Biochemist: The binder covers a largely helical, hydrophobic surface on a phage tail protein from Candidatus Hamiltonella defensa.

The target sequence is MTSIALSKPIKVHNETISVLDIQEPTFYQVEKYGIPFSYSERGDMRLDTRSALAYLPELAGIPRSSAQQLALHDVFVASMTLVGFFTGAQNSAVSDDASTTSPGSGESIPSIYDSVL

The starting minibinder, 69 residues long, is SRVLERLLEILVETYLRIMKEGLSREQVERIKRDVEEELKDEGPEGKDLVRQAKDYIEGFFREWLAMRQ

Structure prediction before any mutation:
């Protein structure tokens, strides 16, 4: 699970949230939605936007109507976070931890960039 | 929406190009102009998304400049 601080709050079930918690995809979700990116012949990563946008409401645990409220940048950060689950950018050490996963963590786009190289 | 999907594609491509190779200021401004031109006929909501995308492209470029110092 990775928490994203939203640049613009969204409304979910009459509640306003400013943090989006994105779970790792399950086997069934991968079977259903596929791999949300591919690499060109030159090795440049390309996002499969339809696949990525299909994952997002389920991984975030929010309705599709709430996901439609996300600002463009928040969708970008969430999409790159999703890619990171497949490429290992989100690979935590196997520490059993619990997590005190703090919602105050900032975005980790540069870290995700490293994983897609 | 089609506008959002297209802009998301552009943001990902531009971010990765900047982080992999860097871009000059002139190239960044060309990308912004190209986005504006491609989506110039969109309604008000689409124009707002284009404005946001241009701001984020500028942000990607500034982040990259800061990292190189």
């Amino acid at each position: 699970m990775t928490s994203i601080a939203l640049s613009k709050p969204i409304k979910v079930h009459n509640e306003t949230i400013s943090v989006l918690d994105i779970q790792e995809p399950t086997f069934y979700q991968v079977e259903k939605y596929g791999i949300p990116f591919s690499y060109s012949e030159r090795g440049d990563m390309r996002l499969d936007t339809r696949s990525a946008l299909a994952y997002l409401p389920e991984l975030a645990g929010i309705p599709r109507s709430s996901a439609q409220q996300l600002a463009l940048h928040d969708v970008f950060v969430a999409s790159m976070t999703l890619v990171g689950f497949f490429t290992g950018a989100q690979n935590s050490a196997v520490s059993d931890d619990a997590s005190t996963t703090s919602p105050g963590s900032g975005e980790s786009i540069p870290s995700i960039y490293d994983s897609v190289l | 929406s089609r506008v959002l999907e297209r802009l998301l594609e552009i943001l990902v491509e531009t971010y990765l190009r900047i982080m992999k190779e860097g871009l000059s200021r002139e190239q960044v401004e060309r990308i912004k102009r190209d986005v504006e031109e491609e989506l110039k006929d969109e309604g008000p909501e689409g124009k707002d998304l284009v404005r946001q995308a241009k701001d984020y492209i500028e942000g990607f470029f500034r982040e990259w400049l800061a990292m190189r110092q």

How do they fit together?

Structural biologist: The binder's first helix makes most of the contact, with help from its third. All structures and outcomes here are computed predictions about that interface, not measurements.

Biochemist: The first candidate combines K20W and Q52W. Binder K20 forms a salt bridge with target D44, and both packs against and hydrogen-bonds to target Y113. Binder Q52 grazes target L72.

Structural biologist: The pair is predicted to be severely damaging, and no reliable complex emerges. Tryptophan cannot keep the salt bridge, but either bulky ring could be responsible.

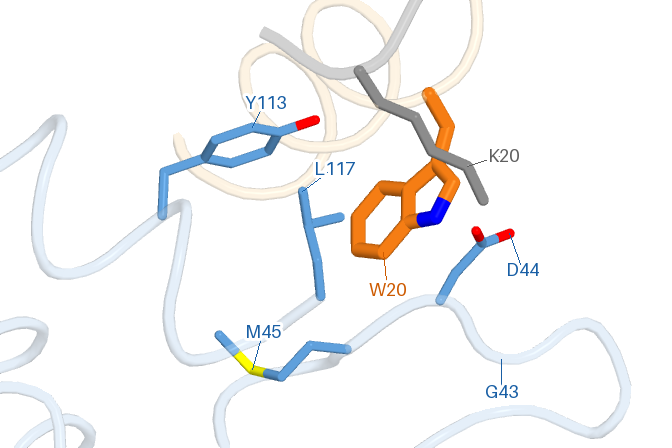
K20W overlaid on the earlier pose near target D44, M45 and Y113, with the old side chain gray, the new one orange and target residues blue. Only one of the repeated predictions is pictured each time, with dashes for its possible hydrogen bonds; the text goes by what most predictions agree on, which may be fewer bonds.

Biochemist: What about K20G alone, removing the side chain that reaches target D44 and Y113?

Structural biologist: It scores far below the starting design. Glycine makes no lasting contact, the binder shifts, and its L16 and M19 lose interactions with target Y113. The lysine probably anchors this end of the helix, which glycine may also loosen.

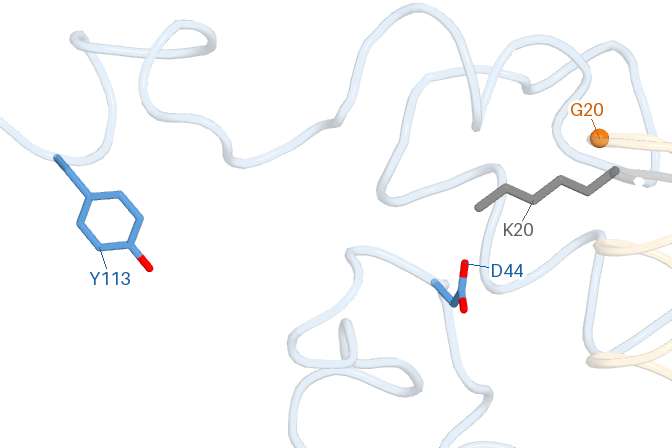
K20G with target D44 and Y113.

Biochemist: Next come L7F and L8V. Binder L7 rests on target L72, while L8 sits among target L47, T49, L53, V75 and F76.

Structural biologist: Together they are predicted to be highly damaging, leaving the binder's placement uncertain. Enlarging one hydrophobic side chain while shrinking its neighbor may spoil the fit, though this candidate cannot separate the effects.

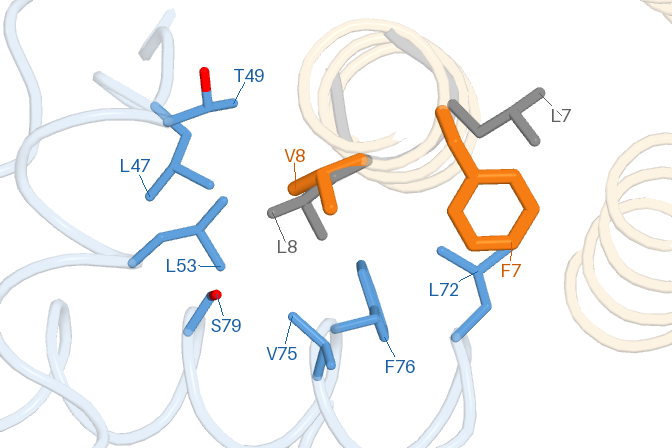
L7F and L8V overlaid on the earlier pose, with target L47, L53, L72, V75 and F76.

Biochemist: And R30Q with G43S? Binder R30 is in the second helix and G43 in a loop, neither in steady contact with the target.

Structural biologist: This candidate scores above the start and becomes the current lead, so both mutations carry forward. Neither new residue engages the target, although binder Y56 now packs against target L72. The contacts offer no direct explanation.

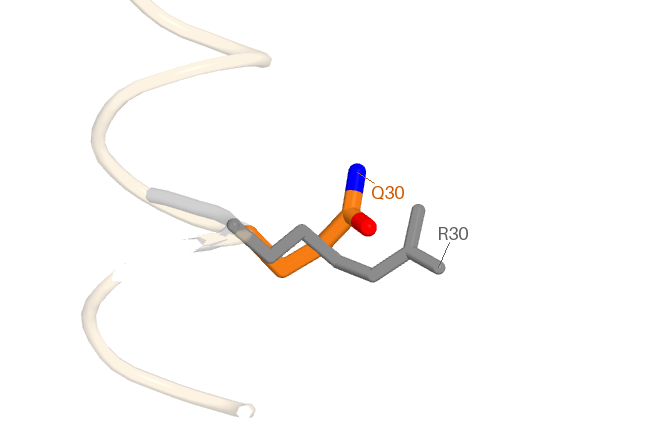
R30Q, with no target residue close enough to draw.

Biochemist: What does K20G do in this background, where the lysine still meets target D44 and Y113?

Structural biologist: It is predicted to be damaging, though less so than before. Glycine only brushes target Y113, and the salt bridge is gone, again suggesting that the charge pair matters.

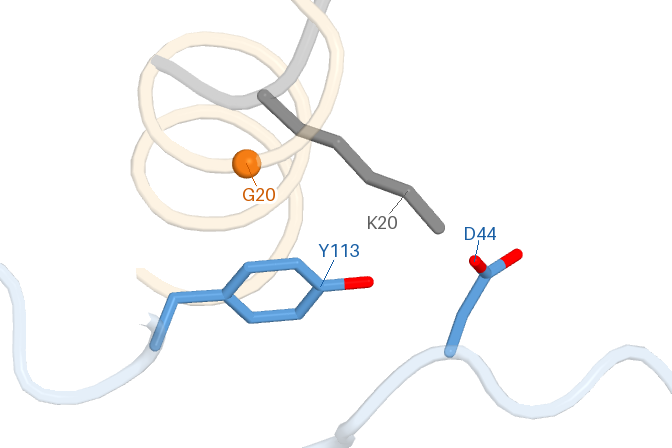
K20G in the R30Q, G43S background, with target D44 and Y113.

Biochemist: Now take E9K and V12M. Binder E9 skims target T49, and V12 nestles against target L47, F76 and M80.

Structural biologist: That scores far below the current lead, with no trustworthy pose. Methionine could crowd the valine's site, or the charge reversal could be at fault.

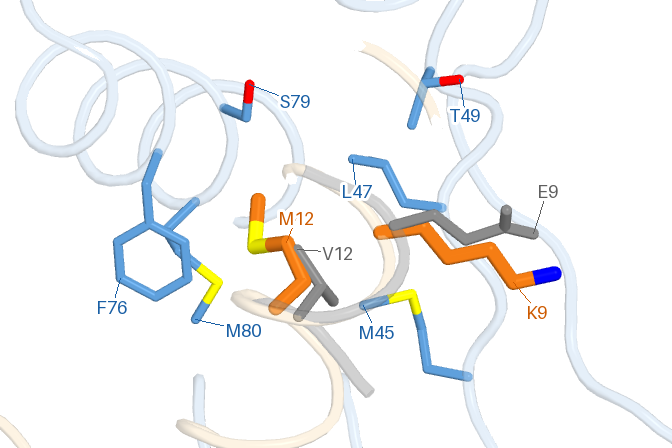
E9K and V12M with target L47, T49, F76 and M80.

Biochemist: How about L11I? The binder's leucine lies against target L72 and F76.

Structural biologist: The prediction is that it is damaging. Isoleucine keeps both partners, and binder Y15 and L16 gain contacts, but binder K20 loses target Y113 and binder Y56 loses target L72. Branching next to the backbone may subtly alter how the helix sits.

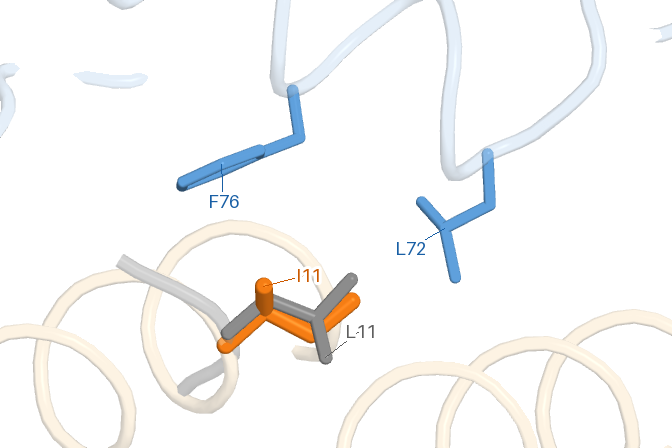
L11I with target L72 and F76.

Biochemist: In the binder's third helix, A53 only just reaches target L72. What happens with A53I?

Structural biologist: It falls far below the current lead. Isoleucine does pack against target L72, but the binder moves, and its L4, L16 and Y56 lose target L53, Y113 and L72, respectively. There is probably too little room for the larger side chain.

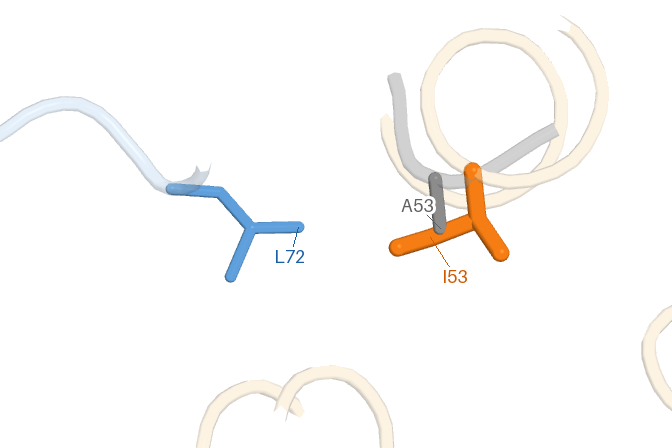
A53I beside target L72.

Biochemist: Y15Q replaces a binder ring that contacts target F76 and I109.

Structural biologist: That mutation is predicted to be strongly damaging. Glutamine keeps target F76 but loses I109, and the pose changes. Binder Q52 gains a hydrogen bond to target L72, while binder L8 and V12 lose target L47 and M80, respectively. The ring seems needed to span this hydrophobic patch.

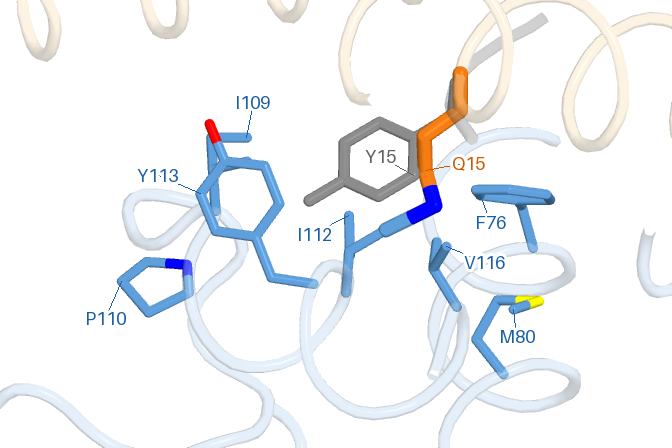
Y15Q with target F76, M80, I109 and Y113.

Biochemist: What of L4Y, near the binder's N-terminus, where leucine touches target L53?

Structural biologist: It is predicted to be tolerated, scoring about level with the current lead, which stays. Tyrosine packs against target L72 and V75 instead, so one hydrophobic contact apparently substitutes for another.

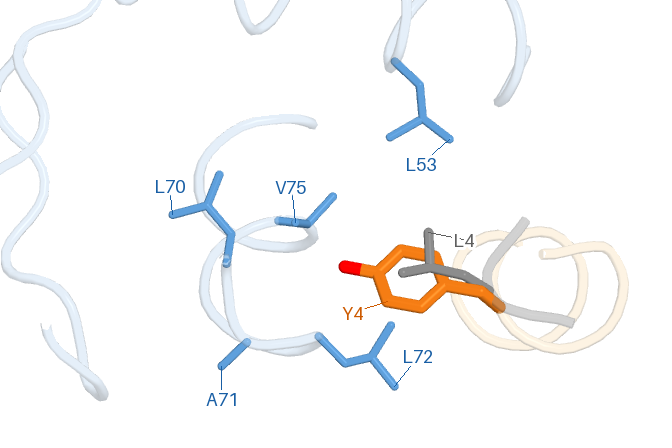
L4Y with target L53, L72 and V75.

Biochemist: Suppose L4H comes with A53V. Binder L4 contacts target L53, and binder A53 grazes target L72.

Structural biologist: The combination scores far below the current lead. Both new residues merely brush target L72, while binder L16 loses target Y113 and binder Y56 loses L72. Histidine may replace the hydrophobic packing poorly, and valine may intrude as isoleucine seemed to, but neither is isolated here.

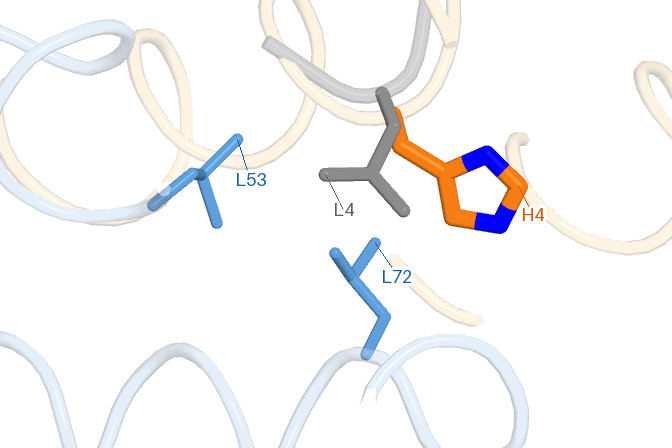
L4H with target L53 and L72.

Biochemist: Binder Y56, in the third helix, leans on target L72 and H73. How does Y56S fare?

Structural biologist: It is predicted to be advantageous and joins R30Q and G43S in the current lead. Serine hydrogen-bonds to target H73. Binder Y15 gains packing against target M80 and I112 and a hydrogen bond to the Y113 backbone, while binder K20 loses its hydrogen bond to Y113. A small polar residue may suit the histidine and let the first helix settle closer.

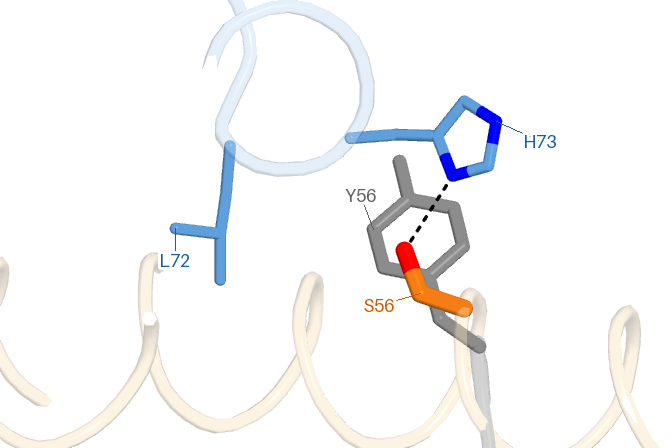
Y56S with target L72 and H73.

Biochemist: Then L11Y with L16I? Binder L11 meets target L72 and F76, and L16 meets target M45, Y113 and V116.

Structural biologist: Those are predicted to be very damaging together. Tyrosine retains the leucine's partners, but isoleucine keeps only target M45, and binder V12 and Y15 both lose target M80. Extra bulk at 11, shorter reach at 16, or both could disturb the packing.

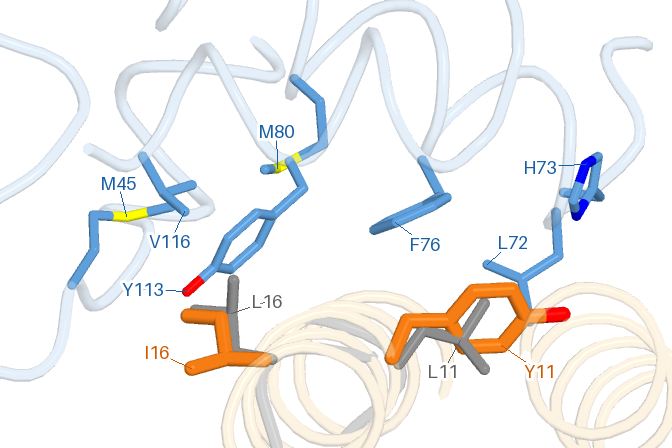
L11Y and L16I with target M45, L72, F76, Y113 and V116.

Biochemist: And L11K, at that same binder position against target L72 and F76?

Structural biologist: It scores far below the current lead, and the complex cannot be placed with confidence. Burying a charge against those hydrophobic side chains is probably costly.

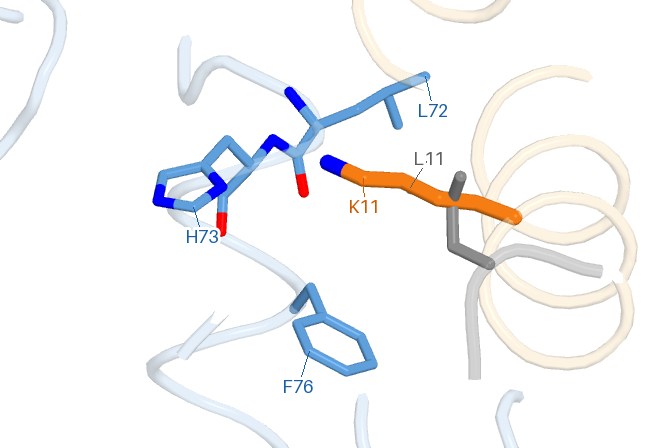
L11K with target L72, H73 and F76.

Biochemist: Consider V12F with the reversion S56Y. Binder V12 contacts target L47, F76 and M80, and S56 hydrogen-bonds to target H73.

Structural biologist: This candidate scores below the current lead. Phenylalanine loses target F76 but reaches M45, R46 and V83, and tyrosine returns to target L72 and H73. Binder Y15 loses its hydrogen bonds to the target backbone. Undoing Y56S could account for the drop, so phenylalanine's own effect is unclear.

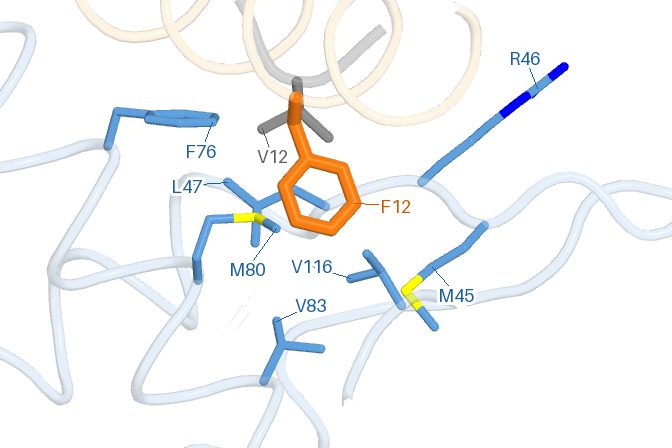
V12F with target M45, R46, L47, F76, M80 and V83.

Biochemist: What about L8V by itself? The binder's leucine touches target L47, T49, L53, V75 and F76.

Structural biologist: It is predicted to be tolerated, with no clear change, and is not carried forward. Valine keeps only target T49 and V75, so the other contacts appear dispensable here. That points toward L7F, or the pairing, in the earlier double mutation, although the background differs.

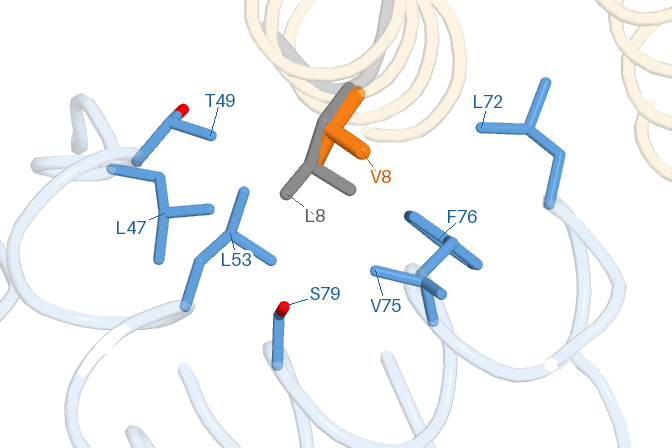
L8V with target L47, T49, L53, V75 and F76.

Biochemist: Which design comes out best overall?

Structural biologist: The one carrying R30Q, G43S and Y56S. It scores far above the start, with a confidently predicted interface.

Its sequence is SRVLERLLEILVETYLRIMKEGLSREQVEQIKRDVEEELKDESPEGKDLVRQAKDSIEGFFREWLAMRQ

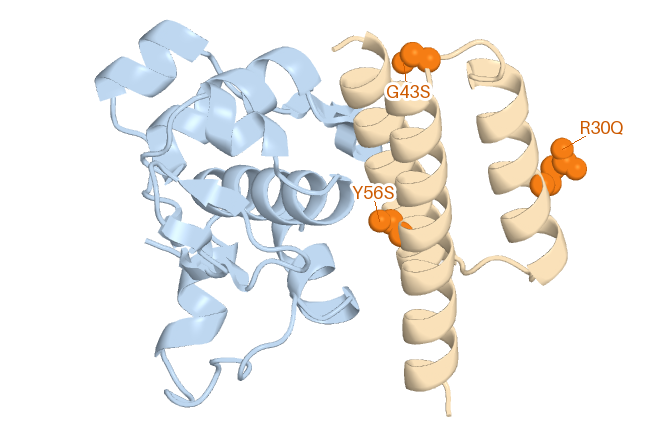
The final complex, with the target pale blue, the binder pale orange and side chains that differ from the start as orange spheres.

Biochemist: So what does this target want from a binder?

Structural biologist: The predictions favor a hydrophobic helical face over target L47, L72, F76 and M80. On the binder, that means leucine at 11 and tyrosine at 15, whose ring packs against target F76 and I109 and whose hydrogen bonds reach the target backbone. Lysine at 20 supplies the salt bridge to target D44. Binder L7, V12 and L16 complete the face, though their replacements appear only in pairs. Positions 4 and 8 are more forgiving, accepting tyrosine and valine, respectively.

In the third helix, the predictions favor small residues: alanine at 53 beside target L72, and serine at 56 to hydrogen-bond with target H73. They argue against charge or branching next to the backbone at binder position 11, trading the ring at 15 for glutamine, removing the lysine at 20, and adding bulk at 53.